# Designing a nanobody against a ChsH2 OB-fold protein

The target is the ChsH2 C-terminal OB-fold domain-containing protein from Actinomycetes.

Target sequence: MNSYPTVQRDDSSAAFYDAASRGELQLKADGSGGVWPPQASLDPGDPDVTLQPVIASGGGTLMSWSVVHQAPHPLLAGAVPYVSAVVELSEGPWLFVRLYGDVEQCAVGAKVHVRFDSTGSQDQPGEVVPVFELGAG

Starting nanobody: EVQLVESGGGLVQAGGSLRLSCAASGSLSLALMMRWYRQAPGKQRELVASIMRDGNPGYVDSVKGRFTISRDNAENTLYLQMNSLKPEDTAVYYCWDARDYSGSDHYWGQGTQVTVSS

Computed backbone of the complex, before any changes:
């Protein structure tokens, strides 16, 4: 499998990458048990309420995938071929992620589980990122 | 575009029950989350209950054990069964539907009045 490109955080993603460095996929929770993706900050039904961090189980199912053979940017030339996927987390949110595993096992509804990969190098470290693997974990 | 139409409101004595329905128009197979809200006179609108696409429900503490949210994905209908009603449950009840996780694609119903007399 080809390597993930180096990732660097910004101010709005710092908490997400802190959690990823601990092996945790951070999502957002509302006050009713609903769960939102990591980039959500406000509850759209209650915009005065700030969503709170919550840690995902890490399990989900495959909704769609695409094998990328031609890098969409020169920095990704070493990454191809790779699989991009939409997964539905068991908590409900859909994520657009890198998928690993035997592409011939991809099917709608296939079980997937989060894995945490380092990016960058020892001299120029990047963030740890969540990616997904085929299988229940 | 989605239209949400609530029904089932009315006048009921304390201790009674009502069942609210919210019928959604259009294709709702992608509704990610649905909720009931309520707004009493002179108060801010408040969350009552939420249900995810997979049927996982959530409730605020004031209604737990008395209200039950459910959804019928095939009929694109959201329900709220309200039991053991109290005068403080008097409000206009609204359904709400989110279609994406960015919060830009969500819809409100017009509301249905629930009045609980003592």
């Amino acid at each position: 499998m080809n390597s993930y490109p180096t990732v660097q955080r910004d101010d709005s993603s710092a908490a997400f990458y802190d959690a990823a460095s601990r092996g945790e996929l951070q999502l957002k929770a509302d006050g009713s048990g609903g769960v939102w993706p990591p980039q959500a900050s406000l509850d759209p039904g209650d915009p005065d309420v700030t969503l709170q961090p919550v840690i995902a189980s890490g399990g989900g199912t495959l909704m769609s995938w695409s094998v990328v053979h031609q890098a969409p940017h020169p920095l990704l030339a070493g990454a191809v071929p790779y699989v991009s996927a939409v997964v539905e987390l068991s908590e409900g949110p859909w994520l657009f992620v890198r998928l690993y595993g035997d592409v011939e096992q991809c099917a709608v509804g296939a079980k997937v589980h989060v894995r945490f990969d380092s990016t960058g190098s020892q001299d120029q470290p990047g963030e740890v990122v969540p990616v997904f693997e085929l299988g229940a974990g | 575009e989605v239209q949400l139409v609530e029904s089932g409101g009315g006048l009921v004595q304390a201790g009674g029950s009502l069942r609210l329905s919210c019928a959604a128009s259009g294709s709702l197979s992608l509704a990610l989350m649905m909720r009931w809200y309520r707004q009493a006179p002179g108060k801010q609108r408040e969350l009552v209950a939420s249900i995810m696409r997979d049927g996982n429900p959530g409730y605020v503490d004031s209604v737990k054990g008395r209200f039950t949210i459910s959804r019928d994905n095939a009929e694109n209908t959201l329900y709220l069964q309200m039991n053991s009603l109290k005068p403080e449950d008097t409000a206009v009840y609204y359904c709400w539907d989110a279609r994406d996780y960015s919060g830009s694609d969500h819809y409100w119903g017009q509301g249905t009045q629930v009045t609980v007399s003592s």

All structures and binding outcomes here are computed, with no experimental measurements behind them.

## 1. R35N

Can a shorter, neutral asparagine replace the binder's Arg35 (numbering each chain sequentially)? This CDR1 arginine forms salt bridges with the target's Asp30, Asp43 and Asp46.

Predicted binding is weaker, so the starting design remains the parent sequence. The mutant has no reliable bound structure. Asparagine probably lacks both the charge and the reach to serve this acidic cluster.

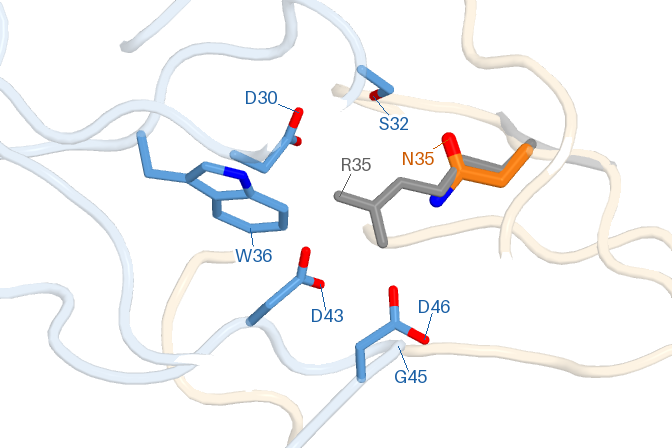
R35N is overlaid on the parent pose near Asp30, Asp43 and Asp46, with the old side chain gray, the new one orange and target residues blue. Dashes in these pictures mark polar contacts in a single prediction; the description keeps to bonds found in a majority of the models.

## 2. W96L

What happens when leucine replaces Trp96 in CDR3, which rests against the target's Trp36, Pro44 and Gly45?

The mutant ranks worse and is set aside. Its position on the target is uncertain. Leucine is also hydrophobic, but may be too small to cover all three residues as the flat indole ring does.

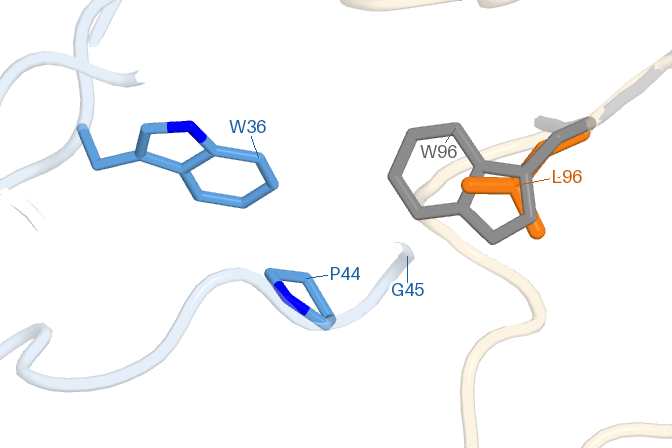
W96L is overlaid on the parent pose beside target Trp36, Pro44 and Gly45.

## 3. Y101F

How does phenylalanine compare with Tyr101? This CDR3 residue packs against the target's Trp36, Pro37, Gly92 and Pro93, and hydrogen-bonds to the Gly92 backbone.

The two rank about equally, and the parent sequence stays. Phe101 loses the hydrogen bond, keeps the packing and adds target Trp94. Either the hydroxyl matters little here or the extra packing offsets its loss.

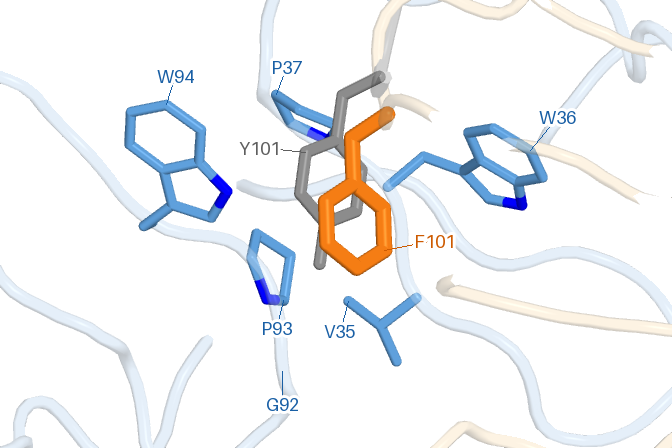
Y101F is shown with target Trp36, Pro37, Gly92, Pro93 and Trp94.

## 4. Y101W

What about tryptophan in place of Tyr101, with its Gly92 hydrogen bond and its packing on the target's Trp36, Pro37, Gly92 and Pro93?

The change is computed to be favorable, and this mutant becomes the parent sequence. Trp101 trades the hydrogen bond for contact with target Trp94. Phenylalanine touches the same residues without a gain, so the larger ring may cover them more fully.

Two contacts elsewhere could also contribute: binder Met52 now meets target Gly92, and the backbones of binder Tyr59 and target Ser32 form a hydrogen bond.

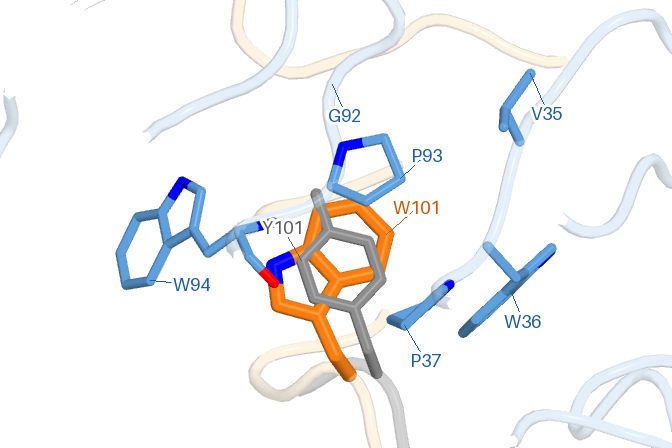
Y101W is shown with target Trp36, Pro37, Gly92, Pro93 and Trp94.

## 5. R35E

What does reversing the charge of binder Arg35 do? In the present parent sequence, it pairs with the target's Asp30 and Asp43.

Predicted binding is much weaker, and Arg35 stays. No dependable complex emerges. Glutamate cannot form those salt bridges and would likely repel the aspartates.

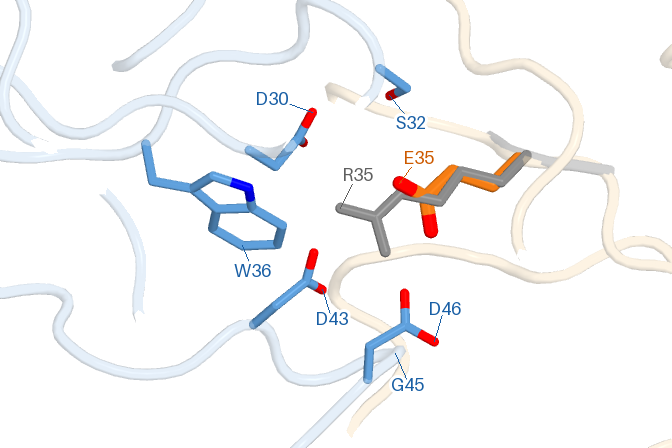
R35E is overlaid on the parent pose near target Asp30, Asp43 and Asp46.

## 6. R35Y

Could tyrosine, which is large and can donate a hydrogen bond, stand in for Arg35 opposite the target's Asp30 and Asp43?

This mutant ranks far worse and is dropped. It too lacks a trustworthy pose. With small neutral, acidic and aromatic replacements all faring poorly, the positive charge is the likeliest requirement.

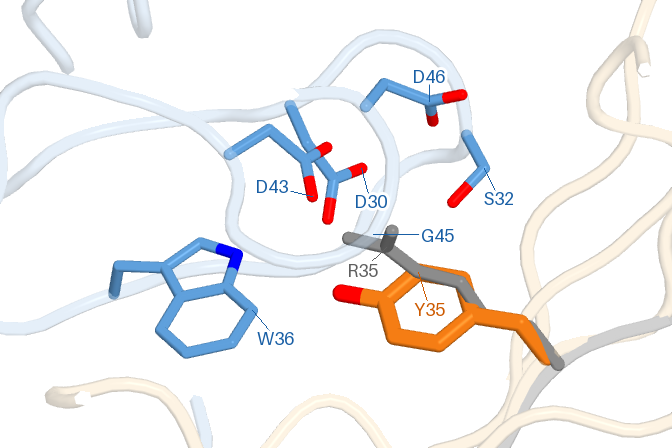
R35Y is overlaid on the parent pose near target Asp30, Asp43 and Asp46.

## 7. R53I

How does isoleucine fare in place of Arg53? This CDR2 arginine forms a salt bridge with the target's Glu88 and lies against its Trp94.

The change is computed to be strongly unfavorable and is not kept. The binding arrangement is left unresolved. Isoleucine could in principle pack against a tryptophan, but offers nothing to the charge of Glu88.

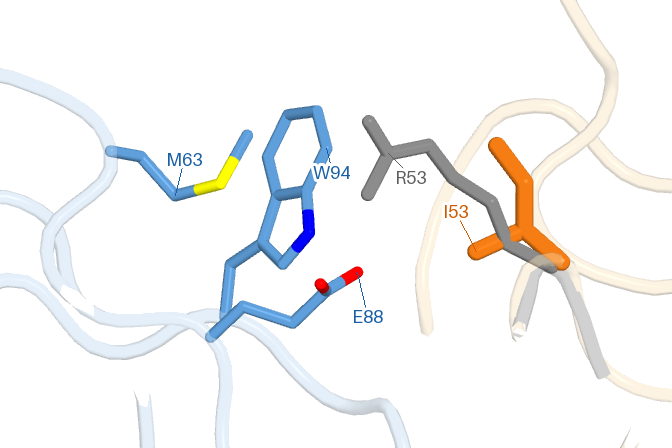
R53I is overlaid on the parent pose near target Met63, Glu88 and Trp94.

## 8. R53L

Does leucine, which branches farther from the backbone, suit the place Arg53 holds beside the target's Glu88 and Trp94?

Predicted binding is again much weaker, so Arg53 remains. This mutant also has no convincing pose. Two differently shaped hydrophobic residues give the same result, which points to the loss of arginine's charge or reach.

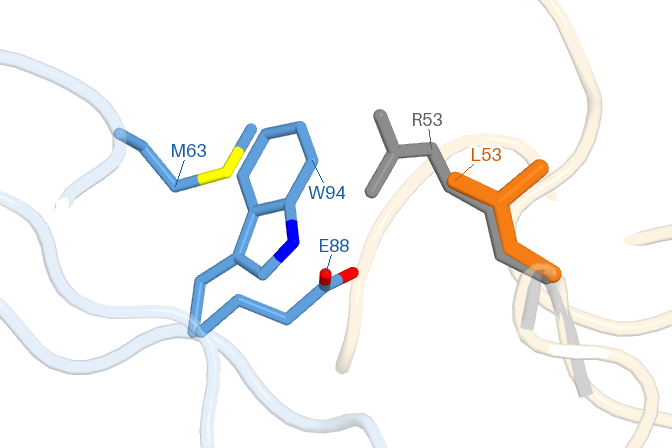
R53L is overlaid on the parent pose near target Met63, Glu88 and Trp94.

## 9. S50R

What follows when a long arginine replaces Ser50, a CDR2 residue that hydrogen-bonds to the target's Ser32?

The mutant ranks better and takes over as the parent sequence, carrying Trp101 and Arg50. The arginine still bonds to target Ser32, adds hydrogen bonds to the backbone of Ser32 and Gly33, and packs against Ser32 and Gly34. Such small residues leave their backbone accessible, which probably suits a long side chain with several hydrogen-bond donors.

The gain comes despite the loss of the contacts that binder Met52 and Tyr59 acquired with Y101W.

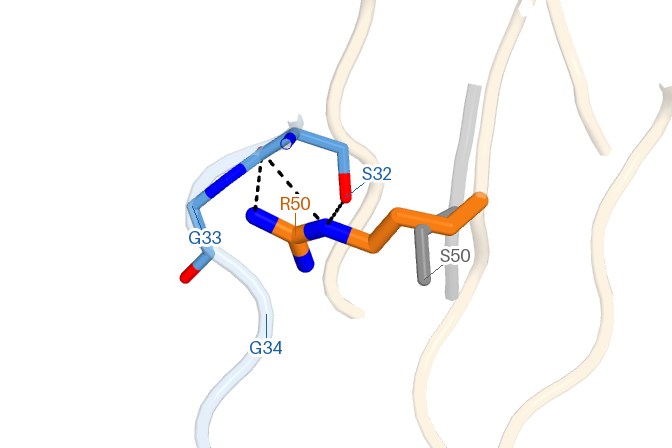
S50R is shown with target Ser32, Gly33 and Gly34.

## 10. A98V

What is the effect of valine at Ala98, a CDR3 residue that only grazes the target's Trp36?

Predicted binding is stronger, and Val98 joins Arg50 and Trp101 in the parent sequence. The valine packs against target Trp36. Its two methyl groups plausibly fill a gap beside the ring that alanine leaves open.

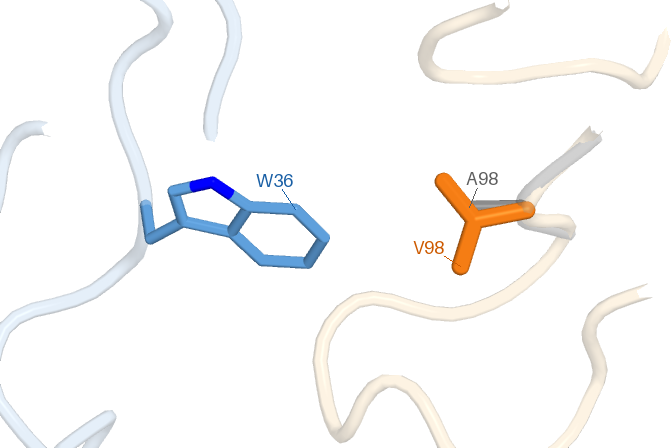
A98V is shown with target Trp36.

## 11. W101M

Can flexible methionine take the role of binder Trp101, which spans the target's Trp36, Pro37, Gly92, Pro93 and Trp94?

The mutant ranks far worse, and Trp101 stays. Met101 holds on to Pro93 and Trp94 but loses the rest. A narrow chain seems unable to bridge both sides of this patch.

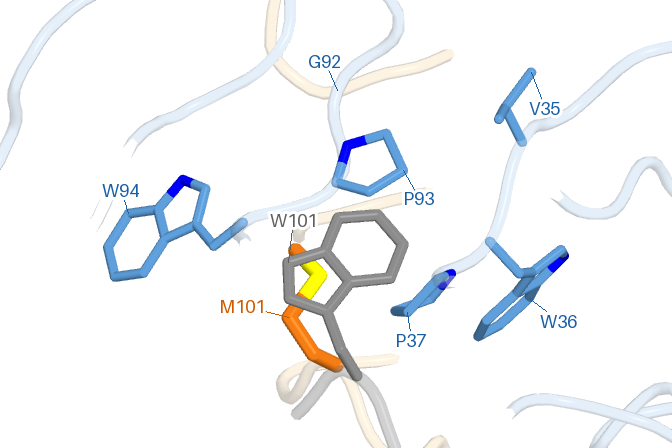
W101M is shown with target Trp36, Pro37, Gly92, Pro93 and Trp94.

## 12. M52D

What does aspartate do in place of Met52? This CDR2 methionine now only brushes the target's Gly34, Val35, Glu91 and Gly92.

The change is computed to be highly unfavorable and is discarded. The mutant cannot be placed on the target with confidence. Aspartate may be repelled by Glu91, or pay a price for being shielded from water. Even a lightly engaged position can be sensitive.

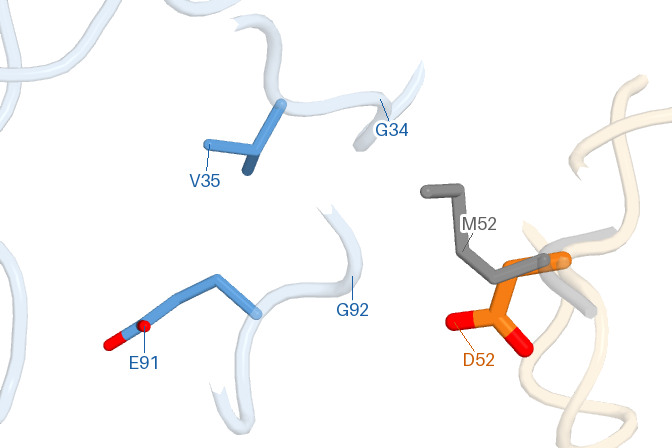
M52D is shown with target Gly34, Val35, Glu91 and Gly92.

## 13. W101Y

With Arg50 and Val98 in place, how does the original tyrosine compare with Trp101, which covers the target's Trp36, Pro37, Gly92, Pro93 and Trp94?

Predicted binding is much weaker, leaving the parent sequence unchanged. Tyr101 regains the hydrogen bond to the Gly92 backbone but packs only against Trp36, Pro37 and Pro93. As in the earlier comparison, broad ring coverage appears to be worth more than that bond.

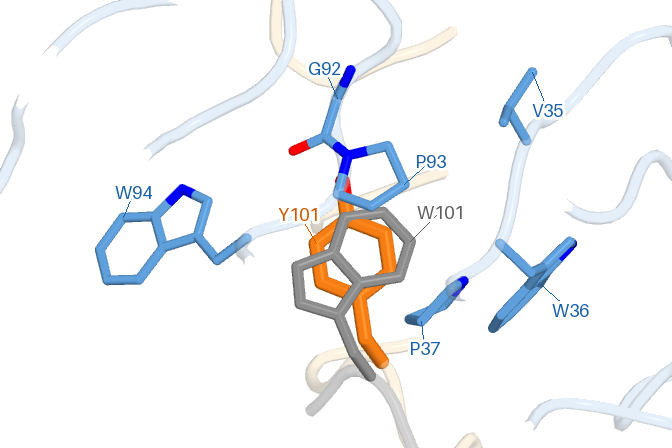
W101Y is shown with target Trp36, Pro37, Gly92, Pro93 and Trp94.

## 14. M33L

Is leucine interchangeable with Met33, the similarly sized CDR1 residue lying against the target's Gly34 and Trp36?

The mutant ranks far worse and is not carried forward. Leu33 keeps Trp36 but loses Gly34. Binder Arg50 also stops packing on Gly34, and binder Leu47 loses target Gly31. The branched side chain may fit less closely, shifting its neighbors away from this stretch of the target.

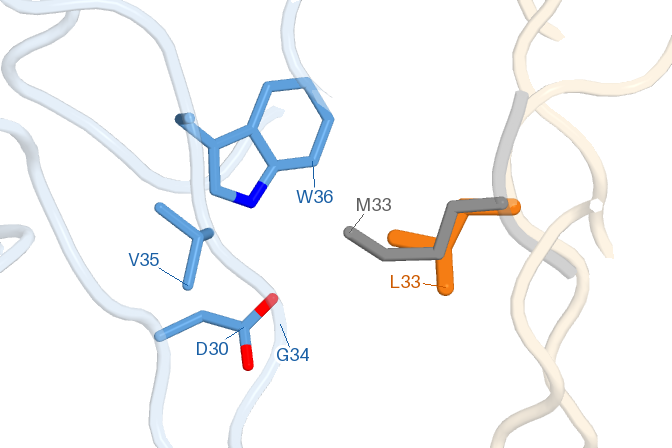
M33L is shown with target Gly34, Val35 and Trp36.

## 15. G103L

What happens if leucine replaces Gly103, a CDR3 residue in faint contact with the target's Trp36 and Pro44?

The change is computed to be very unfavorable, so glycine is retained. No credible bound arrangement results. Leucine may crowd the site, or the loop may need a backbone shape that glycine adopts most easily.

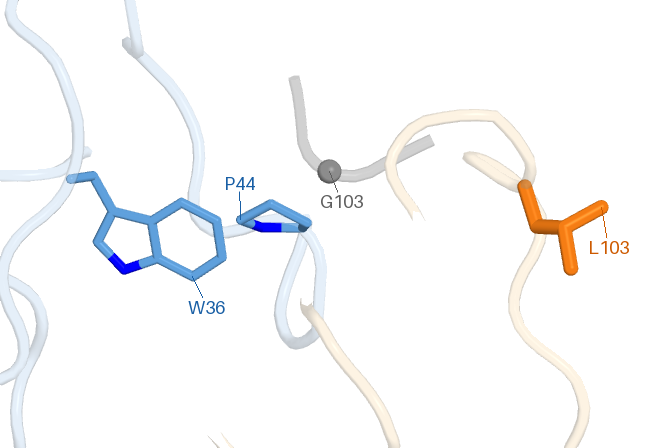
G103L is overlaid on the parent pose near target Trp36 and Pro44.

## 16. G103N

How does polar asparagine, which often takes glycine's place in turns, compare with Gly103 at the edge of the target's Trp36 and Pro44?

It ranks far worse, and the parent sequence stands. Asn103 makes no consistent contact with the target. In the binder's framework, Tyr37 loses its hydrogen bond to the target's Gly45 backbone, and Leu47 loses target Gly31. Both replacements suggest that a side chain here disturbs the fit, though the contacts do not show how.

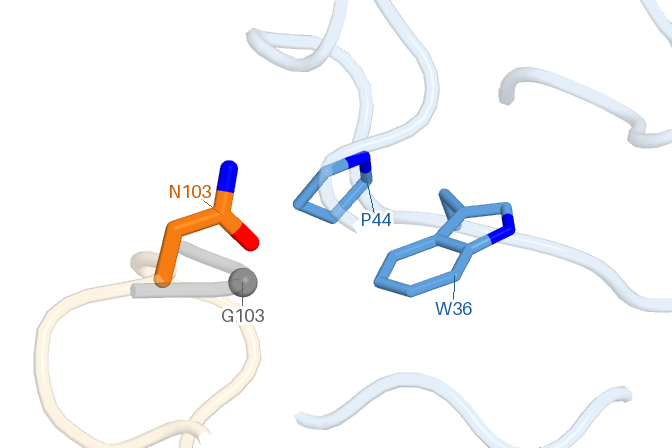
G103N is shown with target Trp36 and Pro44.

## 17. M33W

What does a large aromatic tryptophan do in place of Met33, against the target's Gly34 and Trp36?

Predicted binding is much weaker, and Met33 stays. The mutant has no well-defined pose. Given the leucine result, the space probably suits a slender, flexible chain better than a branch or a bulky ring.

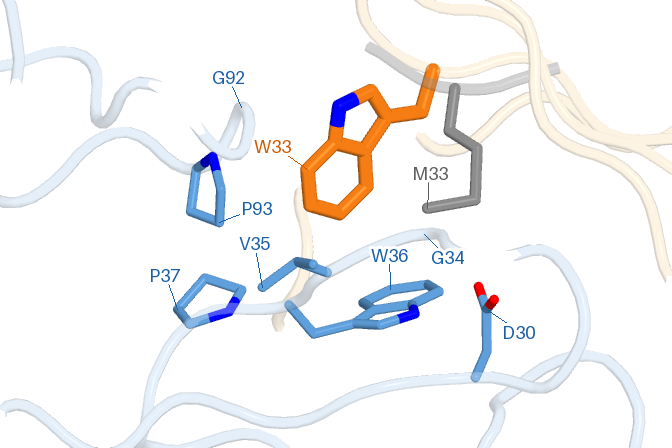
M33W is shown with target Gly34, Val35, Trp36, Pro37, Gly92 and Pro93.

## The resulting design

The best design combines S50R, A98V and Y101W. It ranks far better than the start, although its predicted interface is only moderately confident.

Final nanobody: EVQLVESGGGLVQAGGSLRLSCAASGSLSLALMMRWYRQAPGKQRELVARIMRDGNPGYVDSVKGRFTISRDNAENTLYLQMNSLKPEDTAVYYCWDVRDWSGSDHYWGQGTQVTVSS

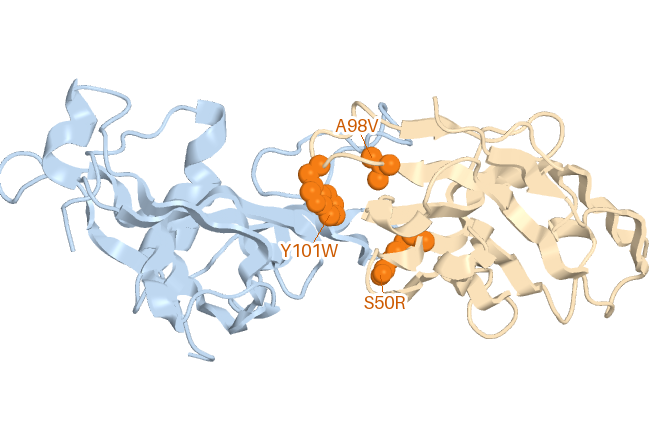
The complex is shown with the target pale blue, the binder pale orange and the side chains at positions 50, 98 and 101 as orange spheres.

## What this target wants from a binder

The predictions favor positive charge opposite the target's acidic residues: binder Arg35 against Asp30, Asp43 and Asp46, and binder Arg53 against Glu88. They also favor a long hydrogen-bond donor, Arg50, along the target's Ser32 to Gly34.

Around the target's Trp36, they favor closely fitted nonpolar side chains. The binder supplies flexible Met33, compact Val98 and two broad rings: Trp96, which extends to target Pro44 and Gly45, and Trp101, which reaches across to Gly92, Pro93 and Trp94.

Other binder residues support the modelled interface but are untested. Leu32 meets target Trp94, Leu47 meets Gly31 and Ser32, Tyr37 hydrogen-bonds to Gly45 and Asp46, and Trp108 rests on Gly45.

The predictions argue against removing the charge at binder position 35 or 53, shrinking the ring at 96 or 101, placing an acid at 52, adding branching or bulk at 33, or giving Gly103 a side chain.